Stepwise changes to a minibinder against a bacterial phosphoesterase

Target phosphoesterase: MKVLVVSDTHGNFVPALQAHSLTQPVDAVIHLGDGIEDANLLRNLMHLDVIAVSGNCDHDATVPREVLWECEGKRVLLVHGDAYGVKGGLERLKQRAVEVCAHVVLFGHSHRATCITTSGILFLNPGTLTRTSANKTFATIEISEESINARLHDIP

Starting binder: MIIYLNINGRNLTIIYVKKKNAKKVIKKYKKKLKPYKKWRILIRPDKYSDSDDDDEKIVIIVVTYGGLKN

In silico complex, binder last:
């Protein structure tokens, strides 16, 4: 299963469409917050499942702050990250990931593309697609029963 | 600025225009799209507009499904 992971679009949905065009086919899209209106537009245009969590800049109370998604026998924790202070480090987020037995944690908020494994858990931040960022990034993650493979990408 | 994308076999044309020119551009594309079996035009604000009213930009998204009419 191949998943497109984007975050922190802040109204700049076009690079997310470009990300899909560059990496298609994908089976689903994950939007990690600060642009829920962008996620809704992506769902409309891509005709794919778009799983979203709300960020600190979002105002739609119907979108959850946290999702535990199960895919190919893997537990994938989705958060925006602000509630866990991810700009100051990953310790609180790691504690949550252990608590829910996550194999993968997808998070945003810091606008810093990150792909690290610690204590057997993959932590992936796709970075930001906001218009003002000098370095617009996104991620793809491939999940099977046998493996998890994440890649970070730049928008050209 | 115009960006051309293909997404799952569908062609997207993404057009950044000043809000005041939007109707003219939409009319032009509707005429170009007449030969196609199915299409959509969507309009979204460009939240990165650094102008007030007259220079405010919008994004027009033109989607074509399938090919030309028989």

All structures and binding effects described here are computed by a model, not measured.

Step 1 makes I7L/Y16R in the starting binder, the first incumbent. Strand residue I7 packs against target L17, H20, S21 and M46, while Y16 grazes target V14 and R131. In this variant, the predicted interaction is weakened. No reliable pose emerges. Leucine's different branching may fit less well, or the new arginine may repel target R131.

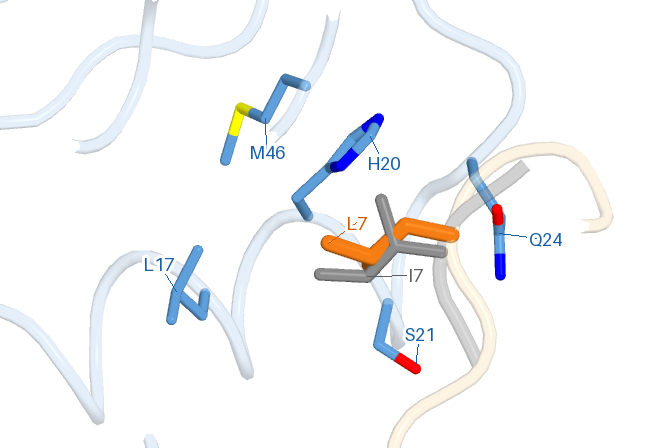
I7L beside target L17, H20, S21 and M46, with the old side chain gray, the new one orange and target residues blue. Each close-up shows one of several predicted models, with close polar atoms joined by dashes; only those that persist from model to model count as bonds in the text.

Step 2 makes N8S/R10I/I14F. Loop residue N8 hydrogen-bonds to target Q24 and M46, R10 bonds to target H47 and the L45 and M46 backbone, and I14 touches target V14. According to the prediction, the binder becomes worse at holding the target. Its placement is uncertain, and the three effects cannot be separated.

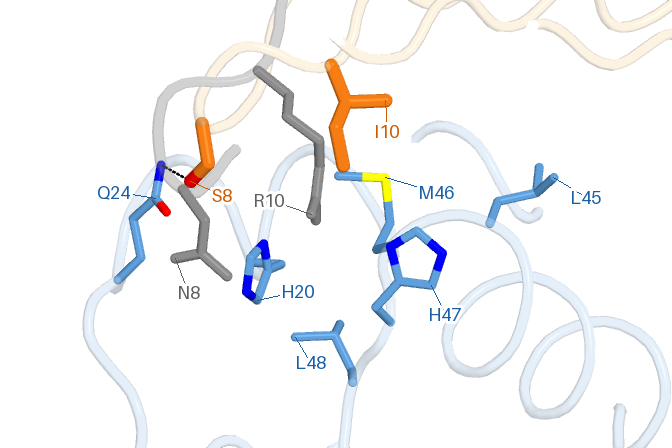
R10I and N8S near target Q24, L45, M46 and H47.

Step 3 makes I14M/R40N/I61F. Strand residues I14 and I61 rest on target V14 and on target F13 and L45, respectively, and R40 hydrogen-bonds to target N44. The model expects binding to fall sharply. The complex is not placed with confidence, but phenylalanine may crowd the hydrophobic contact and asparagine may not reach N44.

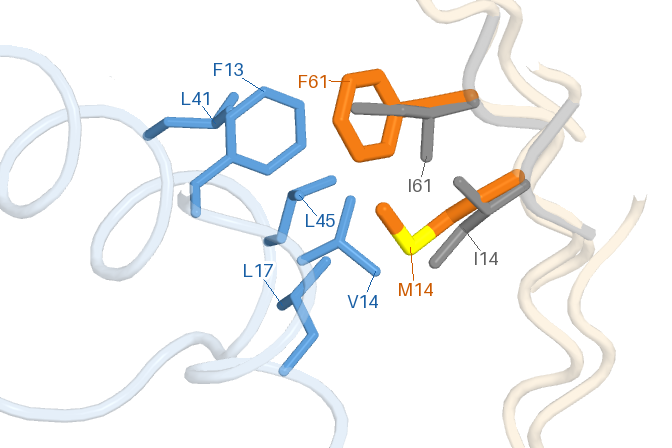
I61F and I14M, overlaid on the incumbent's pose, near target F13, V14 and L45.

Step 4, R40Q/D46S, alters the hydrogen bond to target N44 and a loop residue that forms a salt bridge with target R131. The predicted effect on affinity is detrimental. New contacts cannot be assigned, though serine has no charge to pair with R131 and glutamine has less reach than arginine.

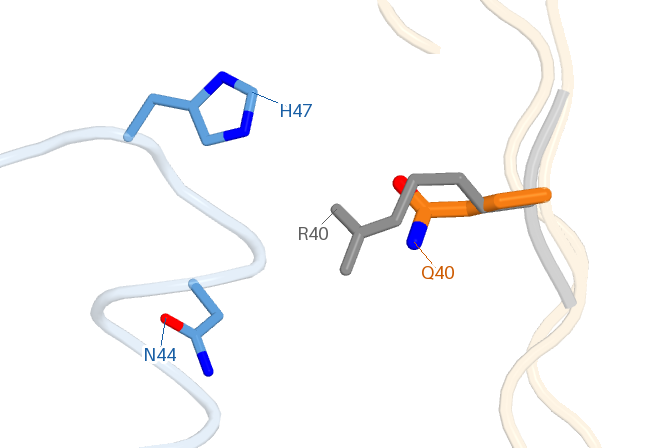
R40Q near target N44 and H47.

Step 5, L5R/I14A, replaces strand residues lying against a target helix, L5 at its L17 and Q18, and I14 at its V14. The variant shows a large predicted affinity loss. It has no dependable pose. Adding charge at one site and trimming the other plausibly erodes the hydrophobic cover over this helix.

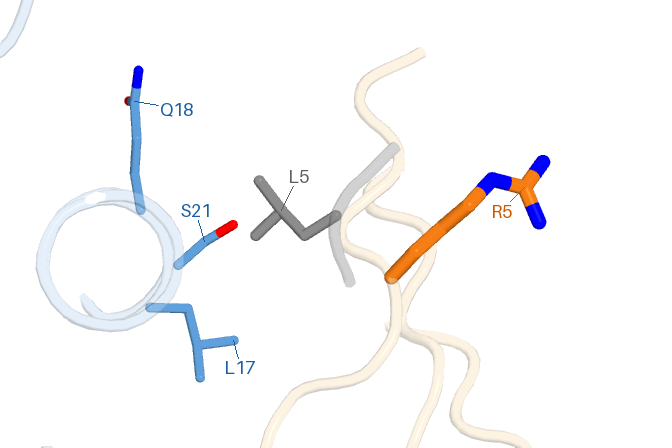
L5R near target L17, Q18 and S21.

Step 6, L5T/Y16W, changes the same leucine over target L17 and Q18, along with the tyrosine that skims target V14 and R131. The modelled interaction is greatly weakened. The binder's position is unresolved. Threonine, like arginine, is more polar than leucine and may suit L17 poorly, although the bulky tryptophan could contribute.

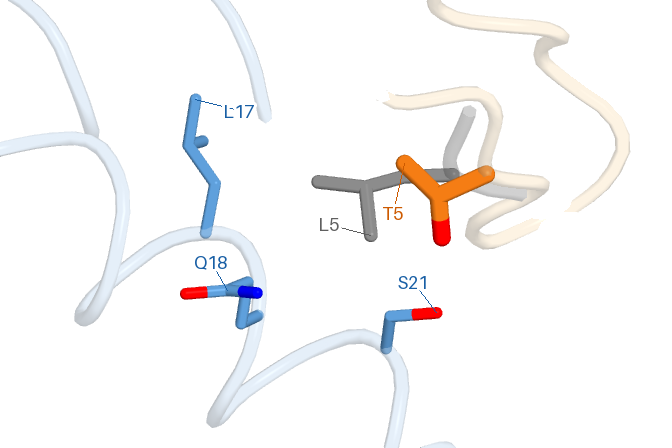
L5T, overlaid on the incumbent's pose, near target L17, Q18 and S21.

Step 7 makes N6S/Y48E. Strand residue N6 forms backbone hydrogen bonds with target S21 and Q24, and loop residue Y48 lies against target R131. According to the prediction, the binder holds the target less well. No trustworthy pose results. Serine keeps the backbone groups, so suspicion falls more on losing the ring beside R131.

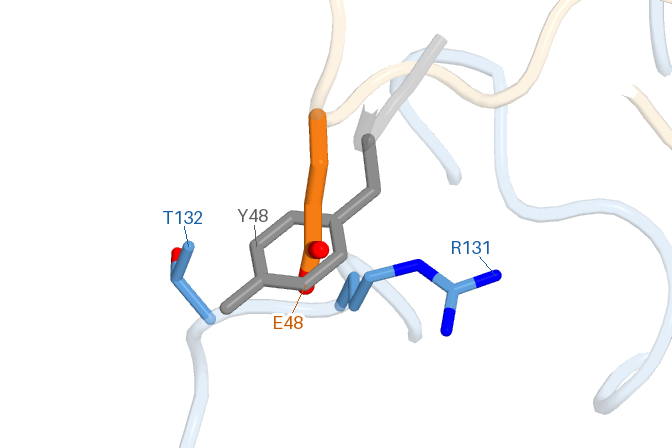
Y48E near target R131 and T132.

Step 8, N8F/I61F, replaces the asparagine bonded to target Q24 and M46 and the isoleucine on target F13 and L45. The model expects a steep fall in binding. Contacts remain undefined. I61F has now appeared in both this setback and step 3, consistent with crowding, though N8F also removes a polar side chain.

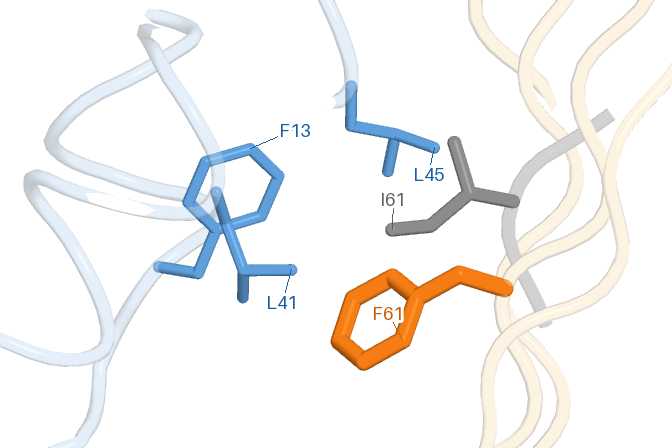
I61F near target F13, L41 and L45.

Step 9, I7V/I61R, changes the isoleucines facing target L17, H20, S21 and M46 and target F13 and L45, respectively. The expected effect on affinity is strongly detrimental. The model settles on no clear arrangement. Arginine, large like phenylalanine and also charged, probably suits the nonpolar F13 and L45 surface poorly.

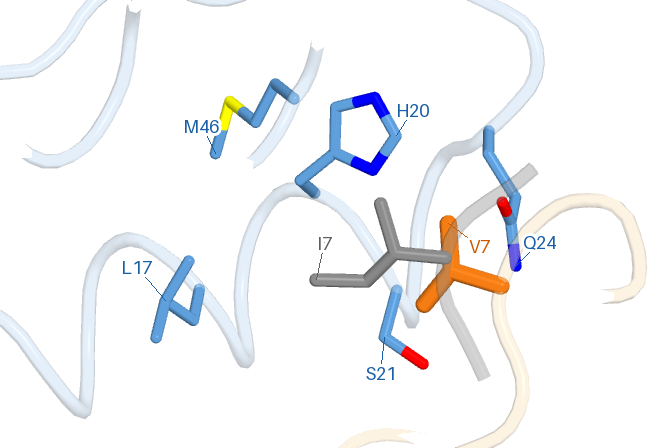
I7V, overlaid on the incumbent's pose, near target L17, H20, S21 and M46.

Step 10 makes N6K/K32E/V59Q. The N6 backbone binds target S21 and Q24, helix residue K32 has no persistent contact, and strand residue V59 touches target F13. The variant gives a large predicted loss of affinity. Its pose is unreliable. A polar amide against F13 is a plausible cause, though the charge reversal could disturb the binder's helix.

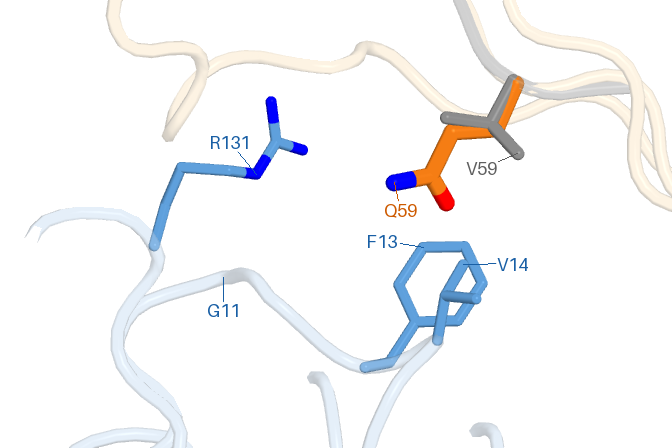
V59Q, overlaid on the incumbent's pose, near target F13, V14 and R131.

Step 11 makes R10I/N70Q. R10 hydrogen-bonds to target L45, M46 and H47, while the terminal N70 makes no regular contact. The predicted interaction is preserved, and the incumbent stays. I10 packs against target M46, and binder I3, I14 and I61 gain contacts with target V14, F13 and L41, respectively. Binder N6 loses its backbone bonds and L5 leaves target Q18. Nonpolar packing apparently offsets the lost hydrogen bonds, which points to N8S or I14F in step 2.

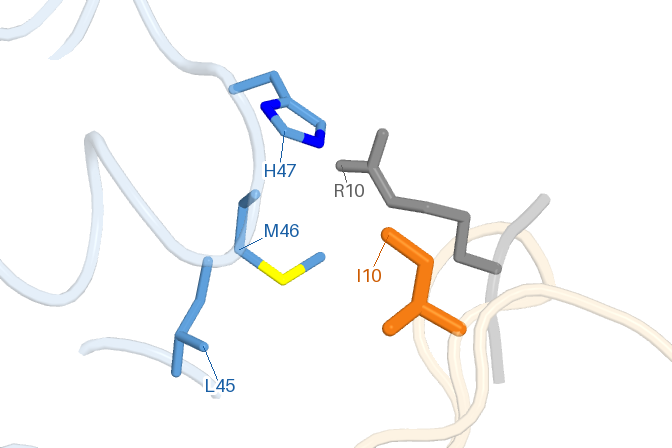
R10I near target L45, M46 and H47.

Step 12 makes I7V/L42A. I7 covers target L17, H20, S21 and M46, and strand residue L42 brushes target L41 and L45. According to the prediction, the binder is no better or worse at holding the target, so the incumbent stays. V7 keeps all but S21, and A42 meets target L45. Binder N6, N8 and L12 gain contacts with target Q24, L48 and M46, respectively, while R40 loses target N44. Valine seems tolerable here, implicating I61R in step 9.

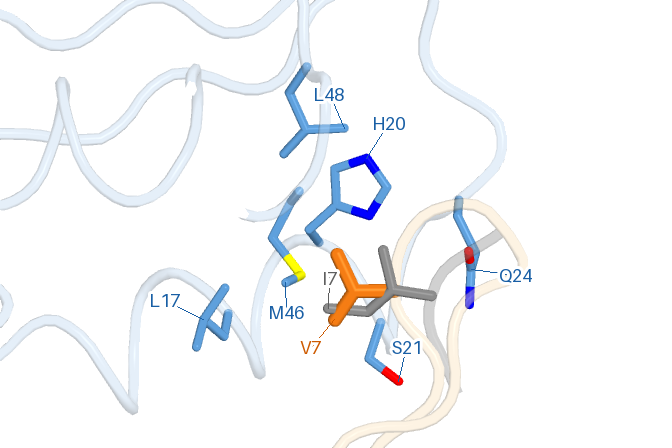
I7V near target L17, H20, S21 and M46.

Step 13, N6L/Y48D, revisits the residue whose backbone binds target S21 and Q24 and the tyrosine against target R131. The model expects binding to fall. No pose is well supported. As in step 7, an acid may be a poor substitute for the ring's broad contact with arginine, though both variants also change position 6.

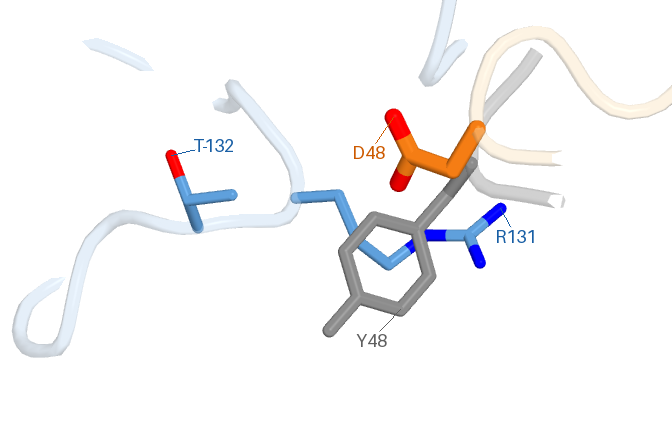
Y48D, overlaid on the incumbent's pose, near target R131 and T132.

Step 14, N8V/R10H, changes the residues that hydrogen-bond to target Q24, L45, M46 and H47. The computed effect on affinity is unfavorable. The interface cannot be read reliably. Because position 10 accepts isoleucine, the likelier culprit is valine at 8, which adopts tight turn conformations less readily than asparagine.

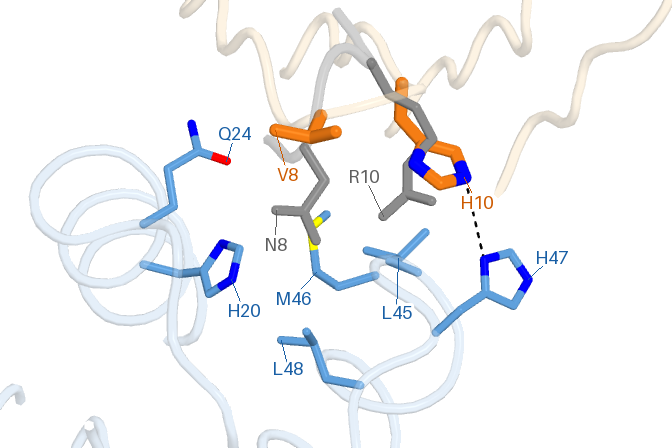
R10H and N8V near target Q24, L45, M46 and H47.

Step 15, I14R/L42K, replaces strand residues that touch target V14 and, lightly, target L41 and L45. The variant shows a large predicted affinity loss. Its placement is doubtful, but both changes bring charges toward nonpolar surfaces, where shedding water is probably costly.

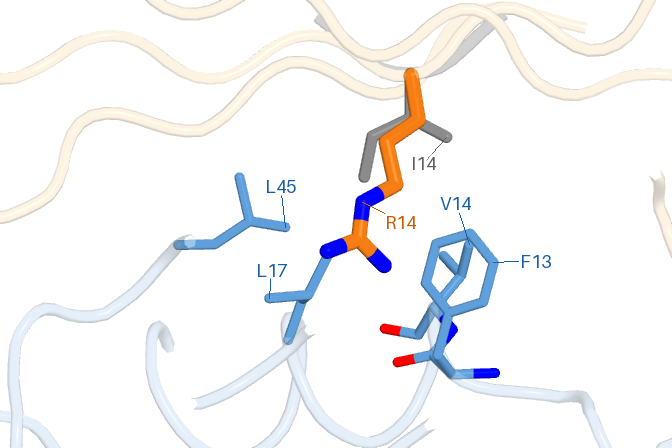
I14R, overlaid on the incumbent's pose, near target F13, V14, L17 and L45.

Step 16 makes N6K/V59I, at the backbone contact with target S21 and Q24 and the side-chain contact with target F13. The predicted interaction is strengthened, and this variant becomes the incumbent. K6 keeps the backbone bonds, I59 still lies on F13, and binder K47 gains a salt bridge with target E37. Isoleucine may cover F13 more fully, though neither change is isolated. N6K alone seems unlikely to explain step 10.

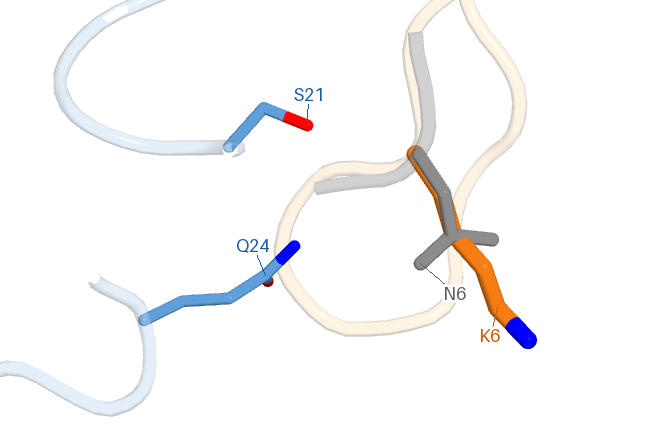
N6K near target S21 and Q24.

Step 17 makes K6R/N8P in the new incumbent, where both residues form backbone hydrogen bonds with target Q24 and K6 also binds target S21. According to the prediction, the binder becomes much worse at holding the target. No credible pose is found. Proline lacks a backbone NH and constrains the loop, making it a likelier cause than the conservative K6R.

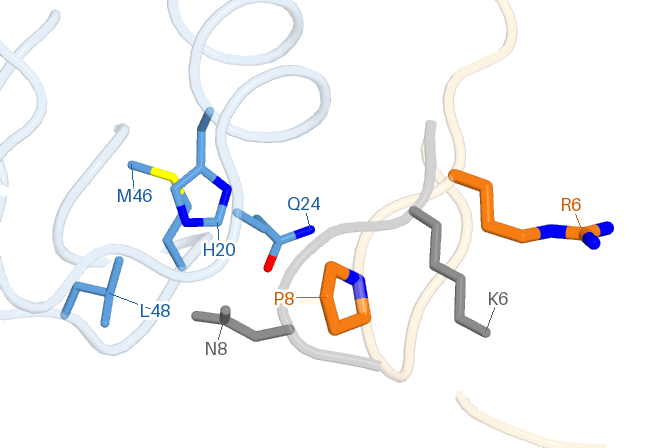
N8P and K6R near target H20, Q24 and M46.

Step 18 makes I60V/V63I in the binder's fourth strand. I60 has no consistent target contact, and V63 only grazes target L45. The model expects binding to rise, and both changes are carried forward. V60 now meets target F13, which binder I59 and I61 leave, while I63 has no lasting contact. Binder L42 and R10 engage target L45, and I7 trades target M46 for S21. The strand may have slid by one residue, seating a different set of side chains on the target.

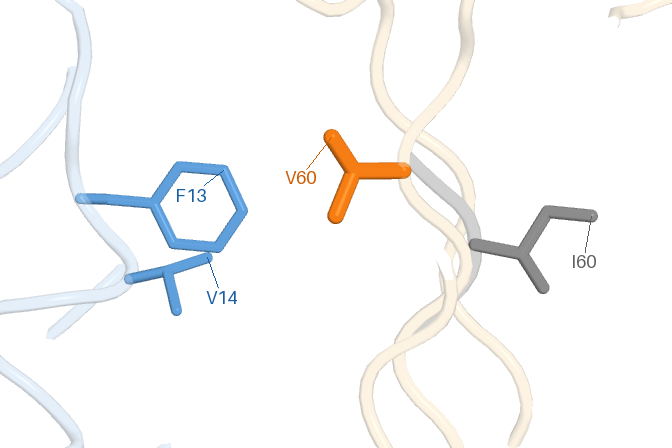
I60V near target F13 and V14.

Step 19 makes L12F/P35K/V60I. Strand residue L12 lightly touches target L17, helix residue P35 has no regular contact, and V60 rests on target F13. The predicted effect on affinity is beneficial, and the variant becomes the incumbent. F12 packs against L17, I60 stays on F13, K35 remains free, and binder N8 loses its bond to target M46. Larger hydrophobic side chains may fill the interface better, and removing proline may steady the helix, but the contributions cannot be separated.

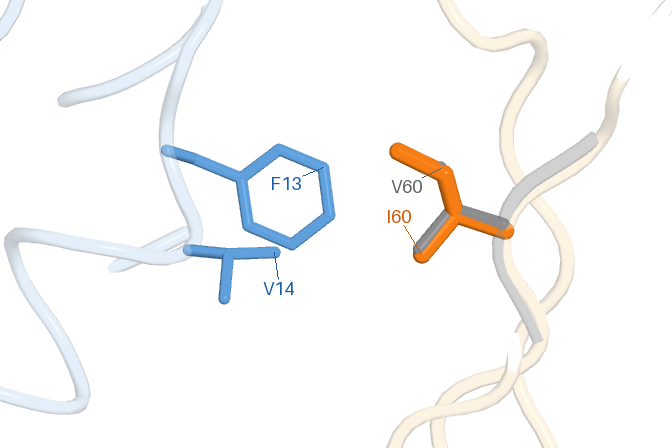
V60I near target F13 and V14.

The best design carries N6K/L12F/P35K/V59I/V63I, with position 60 back to isoleucine. It has a confidently modelled interface and is predicted to bind far better than the starting binder.

Final binder: MIIYLKINGRNFTIIYVKKKNAKKVIKKYKKKLKKYKKWRILIRPDKYSDSDDDDEKIIIIVITYGGLKN

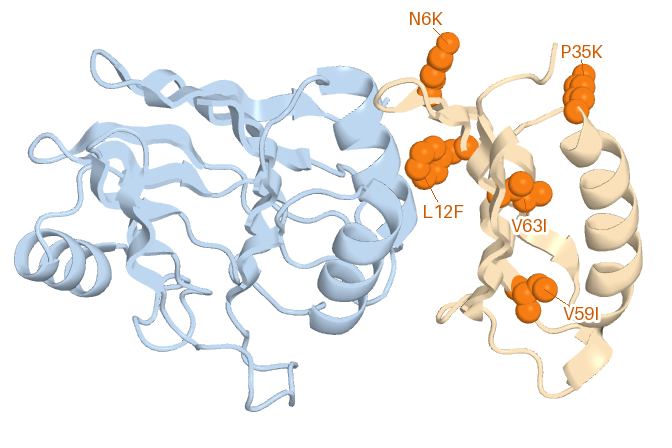
The final complex, with the target pale blue, the binder pale orange and side chains that differ from the start as orange spheres.

The predictions favor hydrophobic strand residues spread across the target's helices. Binder L5, I7 and F12 cover target L17, and binder I14 covers target V14. Binder I60 and V62 meet target F13, apparently taking over from positions 59 and 61, while L42 and V62 cover target L45 and the long R44 side chain lies on target F13 and L41. Medium aliphatic side chains suit most of this face, with room for a ring at 12.

Around it, the predictions favor backbone hydrogen bonds from binder K6 and N8 to target Q24, with K6 also binding target S21. They also favor an acid at 46 and tyrosine at 48 against target R131, the tyrosine additionally bonding to target H10 and T130. The hydrogen bonds from binder R10 and R40 appear more negotiable. Changes to avoid are polar or charged residues on the hydrophobic face, bulky ones at 61 in the starting arrangement, acids at 48 and replacements of N8, especially proline. Because every step combines changes, these preferences remain inferences.